# Side-chain replacements in a nanobody directed at a Lactobacillus DUF4054 protein

The site on this DUF4054 domain-containing protein from Lactobacillus posed a mixed chemical problem: a binder had to cover helices bearing leucine, methionine and aromatic side chains while accommodating the polar groups around them. The binder was a 118-residue nanobody, numbered sequentially rather than by an antibody scheme. All structures and reported effects came from computational prediction, not measurement.

Target sequence: MDDLQDMLNAVKQLSPDLTSKLSDDALNGLLTNAYQIAMADGFPKLAKNNDGETIKARDMATQYLALHLITINKAMGDGGANVTSEQVSVLKRTYADVSKLNLFQRSPWGQLYLWLYNLYGNGSITRYGLVQH

Starting nanobody: QVQLQESGGGLVQAGGSLRLSCAASAAVSDLIFVGWYRQAPGKERAAAAAAFVGGITLAADSVKGRFTISRDNAKNTVYLQMNSLKPEDTAVYYCAAFYRSDPSQMYWGQGTQVTVSS

Predicted complex (target, then binder):
Amino acid sequence: MDDLQDMLNAVKQLSPDLTSKLSDDALNGLLTNAYQIAMADGFPKLAKNNDGETIKARDMATQYLALHLITINKAMGDGGANVTSEQVSVLKRTYADVSKLNLFQRSPWGQLYLWLYNLYGNGSITRYGLVQH
Amino acid sequence: QVQLQESGGGLVQAGGSLRLSCAASAAVSDLIFVGWYRQAPGKERAAAAAAFVGGITLAADSVKGRFTISRDNAKNTVYLQMNSLKPEDTAVYYCAAFYRSDPSQMYWGQGTQVTVSS
Repeated sequence: MDDLQDMLNAVKQLSPDLTSKLSDDALNGLLTNAYQIAMADGFPKLAKNNDGETIKARDMATQYLALHLITINKAMGDGGANVTSEQVSVLKRTYADVSKLNLFQRSPWGQLYLWLYNLYGNGSITRYGLVQH
Repeated sequence: QVQLQESGGGLVQAGGSLRLSCAASAAVSDLIFVGWYRQAPGKERAAAAAAFVGGITLAADSVKGRFTISRDNAKNTVYLQMNSLKPEDTAVYYCAAFYRSDPSQMYWGQGTQVTVSS
């Protein structure tokens, strides 16, 4: 992860509504866990887009996954989106227990993560054999 | 509620070009993501090309270098320029959009048919 503070600022800019309900410590924990998940999903730090521009593929995926996990936790939990470090651990376990395709389809942020996963992550390895978008 | 409507599909010979349009009822300047997906007969819908907030554009390997996504904010329209078309590109093409103002859902159009003859 290039800079956790830059990542924190990016997710706050992408979705102020989702992130305003969490402390910086909770967001940092969530971003750290999402980064580890993105690495396990095969995302490189850098990739080339269709125009040949270098993009930070792992960082983009991390941001979208973090926002997805906040979204599905809010939908499951109810009125509070107060995420503590303990709740970050629960979100990570929830991710591990649900099939990736089903999990990603539960919010628009997850659908963006799946898009990147199929281009730059482990999904790109199987793009000719089995497409499950 | 945002409504998306694709147009510009049709029959074209291999090697030819088409430009698809996706007219949106809400400002395209508010988009986090707009993507083009396609579904060939008997196959699942697959991602083709997309534009993300920040000016980043991505495309599937099968269309890389041939398809280009763009937009016209004044017309609230997103375009997919498809060049060097192949019979394998034959499919129904759908646009999908994700708006900052409505982060709970992805909006989808009804689709437009593209048929590429050899």

Initially, the binder's CDR2 loop and framework surrounded target Trp115, while CDR1 and CDR3 met target Trp109 and Leu112. Each mutant was compared with the parent, the best design up to that point. Replaced residues always belonged to the binder.

## 1. Threonine 57 to alanine

Thr57, in CDR2, grazed target Asn49, Asn50 and Asp51. The replacement appeared to help predicted binding, and the mutant became the parent. Ala57 only brushed the two asparagines, while binder Asp61 lost a salt bridge to target Arg127 and binder Lys64 left target Asn50. These contacts did not explain the gain.

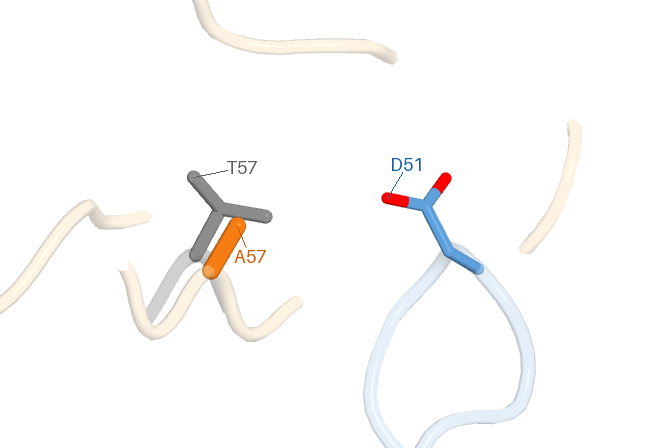
Threonine 57 to alanine near target Asp51, with the old side chain gray, the new one orange and target residues blue. Dashes in these pictures mark polar contacts in a single prediction; the text goes by what most predictions agree on, which may be fewer bonds.

## 2. Isoleucine 56 to leucine

Ile56, in CDR2, rested against target Met60. With leucine, predicted affinity fell sharply, and the parent was kept. No reliable binding arrangement emerged, so the cause was uncertain. Because the two residues are isomers, side-chain shape may have mattered.

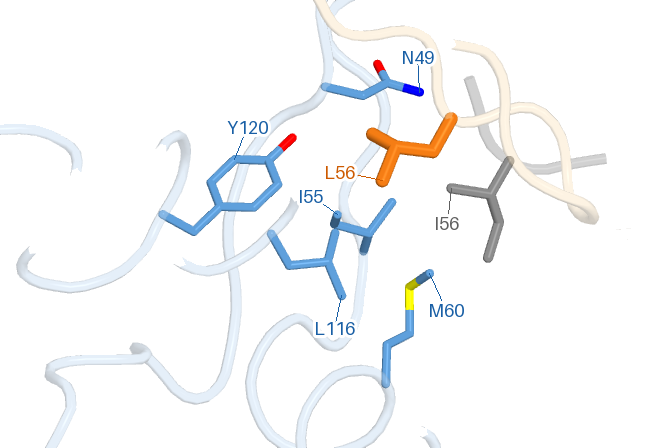
Isoleucine 56 to leucine, with target Asn49, Ile55, Met60, Leu116 and Tyr120.

## 3. Valine 53 to proline and proline 103 to threonine

Val53 in CDR2 had slight contact with target Leu14, as did Pro103 in CDR3 with target Pro108. Together, the replacements shifted predicted binding favorably, and both were carried forward. Pro53 nestled against target Leu14, Tyr64, Trp109 and Leu112. Thr103 hydrogen-bonded to target Ser15 and Trp109 and also lay against the latter. Binder Lys64 regained target Asn50, while binder Phe52 left target Met60. Either the added nonpolar packing or the hydrogen bonds could have produced the gain.

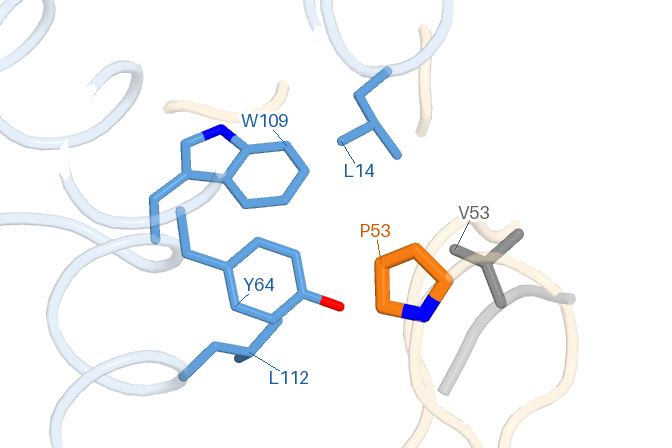
Valine 53 to proline, with target Leu14, Tyr64, Trp109 and Leu112.

## 4. Serine 104 to glutamate

Ser104, in CDR3, skimmed target Thr71 and Pro108. The mutant was predicted to bind about as well as the parent and was not adopted. Glu104 formed a salt bridge with target Lys74, but the cost of stripping water from both charges may have offset their attraction.

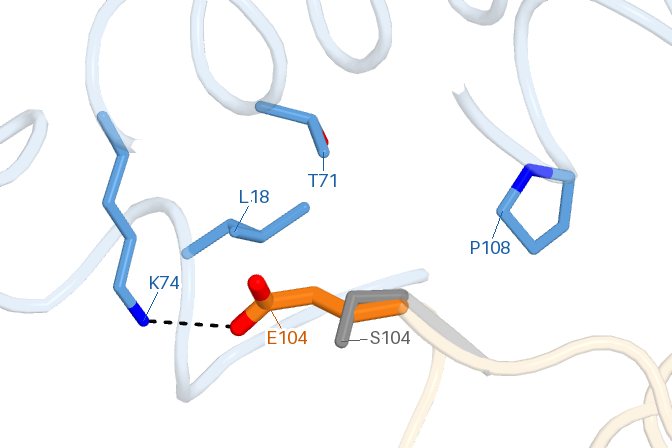
Serine 104 to glutamate, with target Leu18, Thr71, Lys74 and Pro108.

## 5. Phenylalanine 98 to leucine

Phe98, in CDR3, contacted target Pro108, Trp109 and Leu112. With leucine, the binder ranked above the parent in predicted binding and succeeded it. Leu98 kept Pro108 and Trp109 but gave up Leu112. A smaller nonpolar side chain may have fitted more comfortably than the ring.

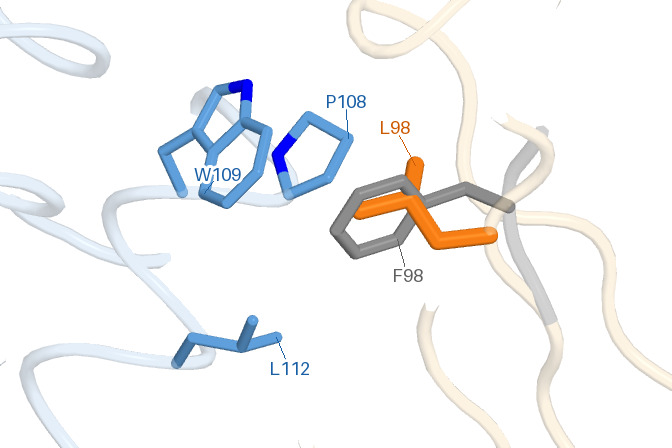
Phenylalanine 98 to leucine, with target Pro108, Trp109 and Leu112.

## 6. Leucine 98 to valine

Leu98 lay against target Pro108 and Trp109. Modelled binding was essentially unaltered by valine, so leucine stayed. Val98 reached only Pro108, but binder Thr103 picked up target Asp17 and binder Met106 picked up target Gln111, possibly in compensation.

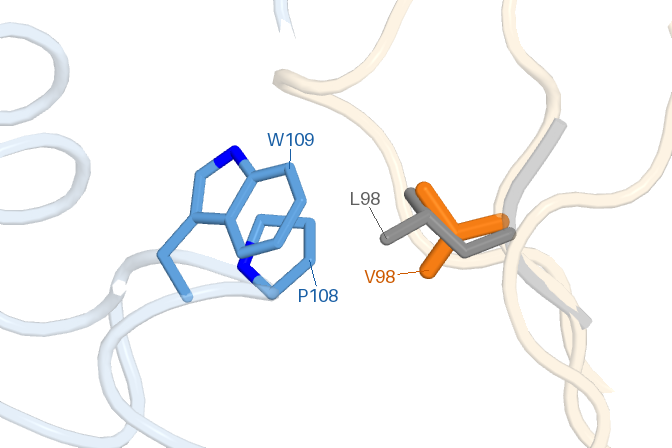
Leucine 98 to valine, with target Pro108 and Trp109.

## 7. Proline 53 to alanine and serine 104 to aspartate

In this parent, Pro53 contacted target Leu14, Tyr64 and Leu112, and Ser104 grazed target Thr71 and Pro108. The pair appeared to hurt predicted binding and was discarded. Ala53 made no persistent contact, and Asp104 only brushed Pro108. Although binder Phe52 regained target Met60, binder Thr103 lost its hydrogen bonds to target Ser15 and Trp109. Losing these bonds and the proline's packing plausibly explained the decline, but neither replacement was tested alone.

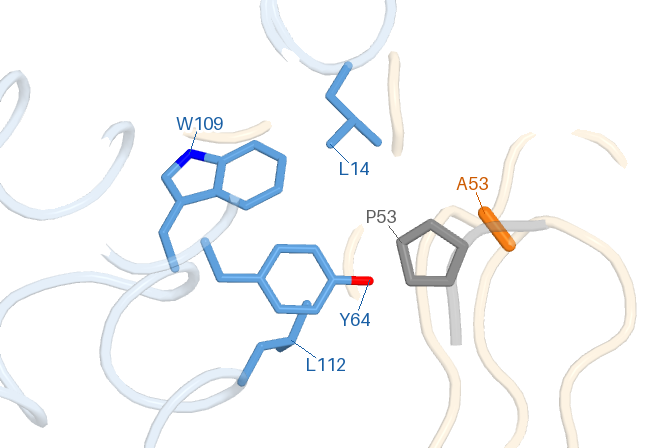
Proline 53 to alanine, with target Leu14, Tyr64, Trp109 and Leu112.

## 8. Isoleucine 32 to leucine

Ile32, in CDR1, leaned on target Trp109. Predicted affinity held steady with leucine, and the parent was retained. Leu32 made the same contact, suggesting that the indole ring accepted either branching pattern.

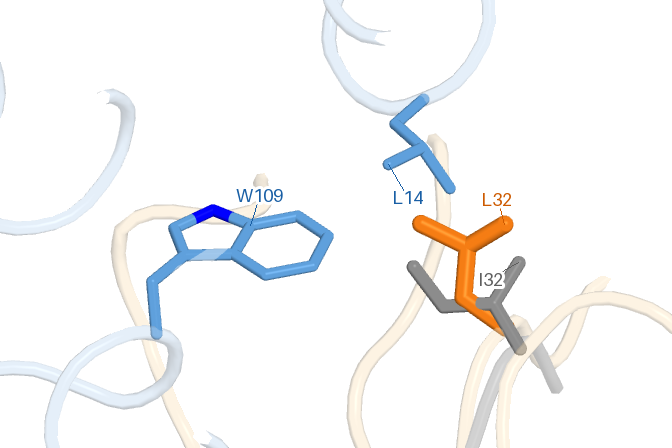
Isoleucine 32 to leucine, with target Leu14 and Trp109.

## 9. Isoleucine 56 to valine and alanine 59 to proline

Within CDR2, Ile56 contacted target Met60, and the backbone of Ala59 hydrogen-bonded to target Asn50. The replacements shifted predicted binding very unfavorably and were dropped. Val56 lost Met60 and only grazed target Ile55. Pro59 touched Asn50 without the hydrogen bond, consistent with proline's lack of a backbone NH, and binder Leu58 left target Asn49. Either replacement could have been responsible.

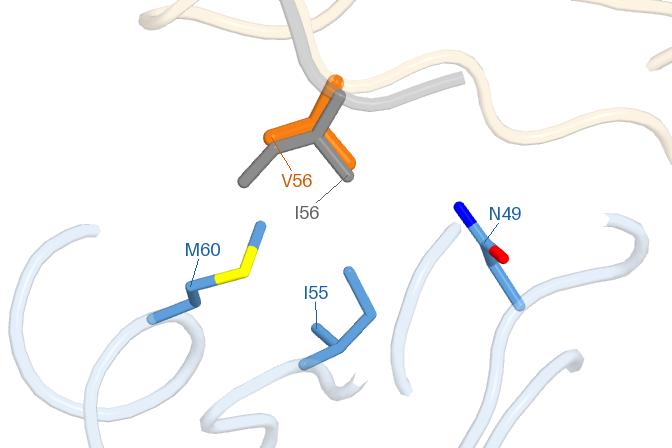
Isoleucine 56 to valine, with target Asn49, Ile55 and Met60.

## 10. Serine 104 to glutamate in the Leu98 parent

Ser104 still made only glancing contact with target Thr71 and Pro108. The mutant was expected to bind about as well as the parent, and serine remained. Glu104 again paired with target Lys74 and also touched target Leu18, while binder Thr103 lost a hydrogen bond to target Trp109. The salt bridge thus brought no net predicted benefit in either background.

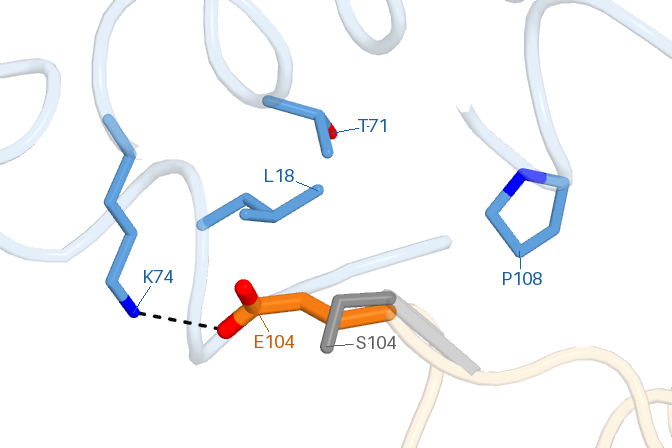
Serine 104 to glutamate, with target Leu18, Thr71, Lys74 and Pro108.

## 11. Alanine 59 to serine

Ala59 engaged target Asn50 through its backbone. With serine, the binder ranked alongside the parent in predicted binding and did not displace it. Ser59 also hydrogen-bonded to Asn50, although binder Leu58 lost target Asn49. A small side chain that preserved bonding to Asn50 seemed sufficient.

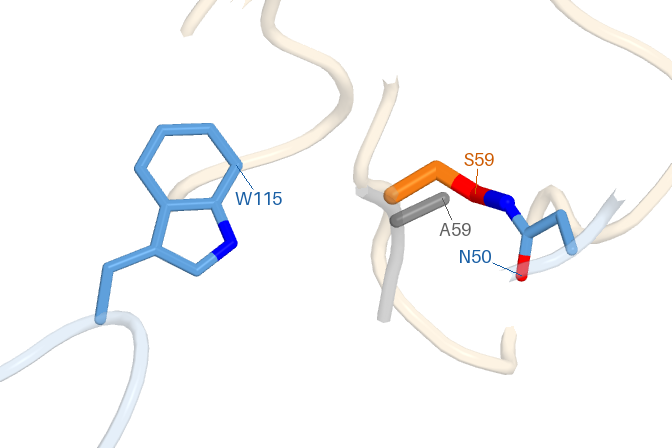
Alanine 59 to serine, with target Asn50 and Trp115.

## 12. Isoleucine 32 to valine and methionine 106 to alanine

Ile32 touched target Trp109, and Met106 in CDR3 rested on target Pro108. Modelled binding was impaired, and neither replacement was kept. Val32 retained Trp109, whereas Ala106 only skimmed target Pro108 and Leu130. Binder Tyr37 no longer packed against target Trp115, and binder Thr103 lost its backbone hydrogen bond to Trp109. Shrinking two nonpolar side chains may have loosened the interface, though their effects could not be separated.

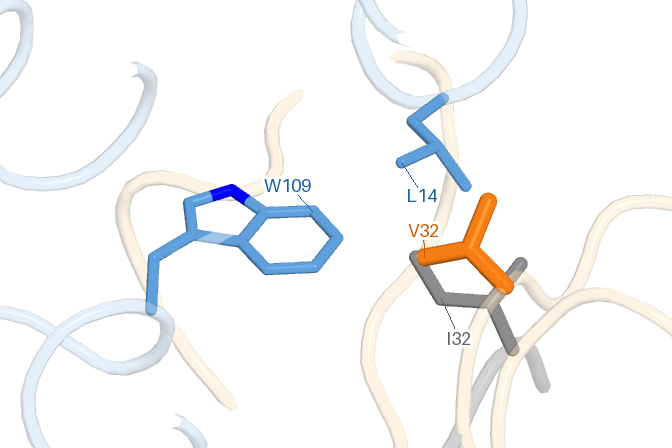
Isoleucine 32 to valine, with target Leu14 and Trp109.

## 13. Isoleucine 56 to phenylalanine

Ile56 had target Met60 as its main partner. Phenylalanine appeared to hurt predicted binding, so isoleucine stayed. Phe56 still touched Met60, leaving no lost contact to explain the result. Together with the leucine mutant, this suggested that the position needed isoleucine's shape as well as a nonpolar surface.

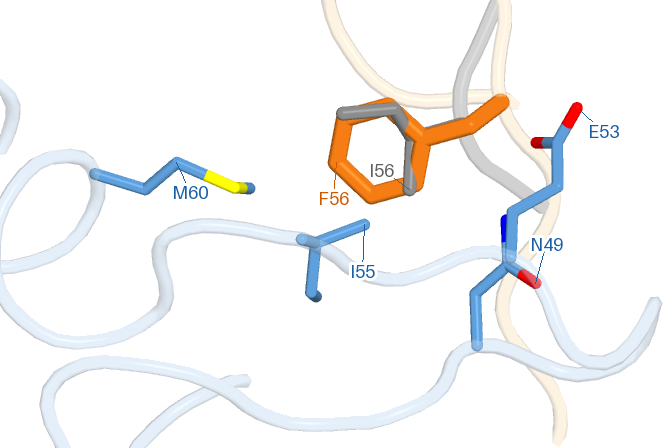
Isoleucine 56 to phenylalanine, with target Asn49, Glu53, Ile55 and Met60.

## 14. Phenylalanine 52 to tryptophan

Phe52, in CDR2, sat among target Tyr64, Leu112, Trp115 and Leu116. Predicted affinity dropped steeply with tryptophan, and the parent was kept. Trp52 retained those partners and added target Met60, but binder Thr103 lost a hydrogen bond to target Trp109. The larger ring may have crowded the pocket and shifted the binder.

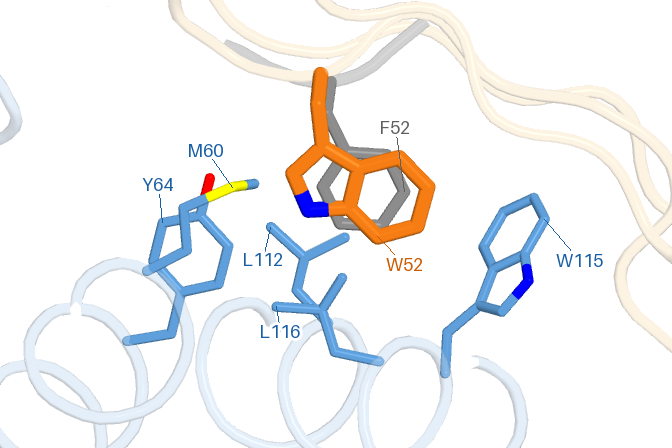
Phenylalanine 52 to tryptophan, with target Met60, Tyr64, Leu112, Trp115 and Leu116.

## 15. Leucine 98 to threonine

Leu98 covered target Pro108 and Trp109. Threonine shifted predicted binding unfavorably and was not adopted. Thr98 touched only Pro108, and binder Pro53 lost target Tyr64. Since the similarly sized valine had been tolerated, the likely problem was a hydroxyl group in nonpolar surroundings.

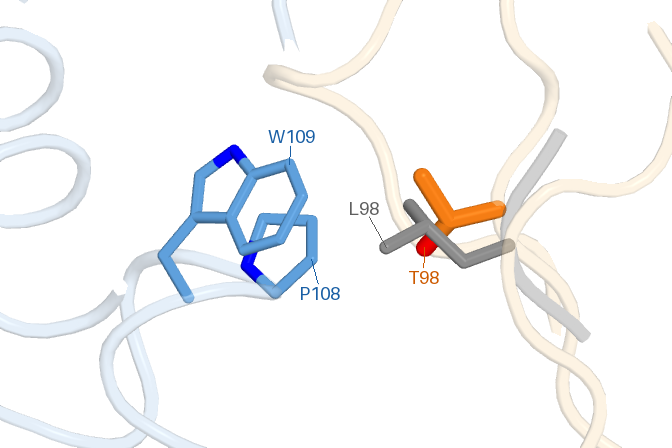
Leucine 98 to threonine, with target Pro108 and Trp109.

## 16. Alanine 59 to isoleucine

Ala59 was linked to target Asn50 by its backbone hydrogen bond. The mutant was predicted to bind less well than the parent, which was retained. Ile59 kept the bond and pressed against Asn50, while binder Thr103 gained target Asp17. Binder Leu58 lost target Asn49, but that had also happened with the tolerated serine, so bulk beside Asn50 was the likelier cause.

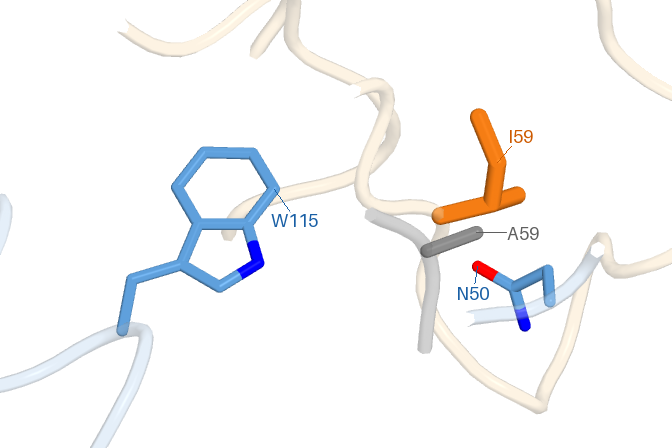
Alanine 59 to isoleucine, with target Asn50 and Trp115.

## 17. Phenylalanine 52 to tyrosine

Phe52 occupied the pocket lined by target Tyr64, Leu112, Trp115 and Leu116. With tyrosine, the binder ranked far below the parent in predicted binding and was discarded. It docked differently, with Tyr52 against target Ile37 and Leu65 and hydrogen-bonded to target Asp41. As with tryptophan, the original pocket may have been unable to accommodate a larger, more polar ring.

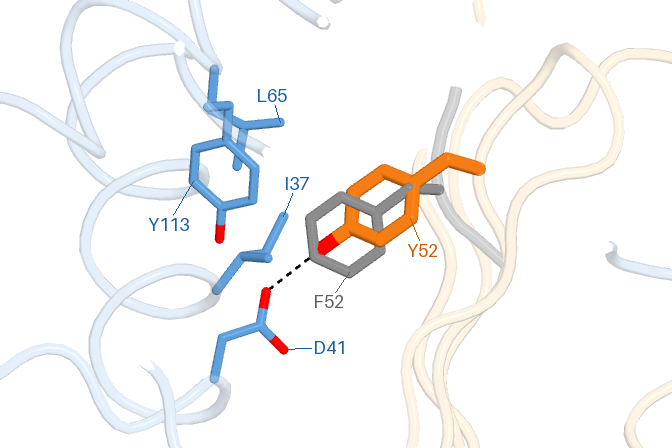
Phenylalanine 52 to tyrosine, with the old binder laid onto the new pose and target Ile37, Asp41, Leu65 and Tyr113 drawn.

## The resulting design and the target's preferences

The best design was mutant 5, which carried Pro53, Ala57, Leu98 and Thr103. Its predicted binding was far better than that of the starting nanobody, and its interface was modelled with confidence.

Final nanobody: QVQLQESGGGLVQAGGSLRLSCAASAAVSDLIFVGWYRQAPGKERAAAAAAFPGGIALAADSVKGRFTISRDNAKNTVYLQMNSLKPEDTAVYYCAALYRSDTSQMYWGQGTQVTVSS

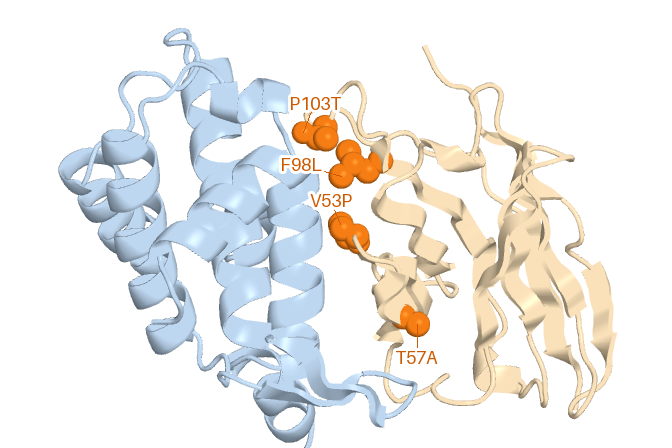
The final complex, with the target pale blue, the binder pale orange and side chains that differ from the start as orange spheres.

The predictions favored a closely fitted nonpolar core: binder Phe52 in the pocket beside target Trp115, Ile56 against target Met60, and a medium-sized aliphatic residue, leucine or valine, at position 98 against target Pro108. Isoleucine or leucine served at position 32 on target Trp109. Binder Pro53, beside target Leu14, Tyr64 and Leu112, and Thr103, bonded to target Ser15 and Trp109, were favored as a pair. Near target Asn50, small binder residues at 57 and 59 were preferred, and both formed backbone hydrogen bonds in the final model. Binder Tyr37 on target Trp115 and Leu58 against target Leu119 and Tyr120 also supported the interface but were never varied.

The predictions argued against enlarging Phe52, reshaping Ile56, placing a hydroxyl at 98 or adding bulk at 59. Extra contacts alone, including a salt bridge from position 104, did not ensure better predicted binding.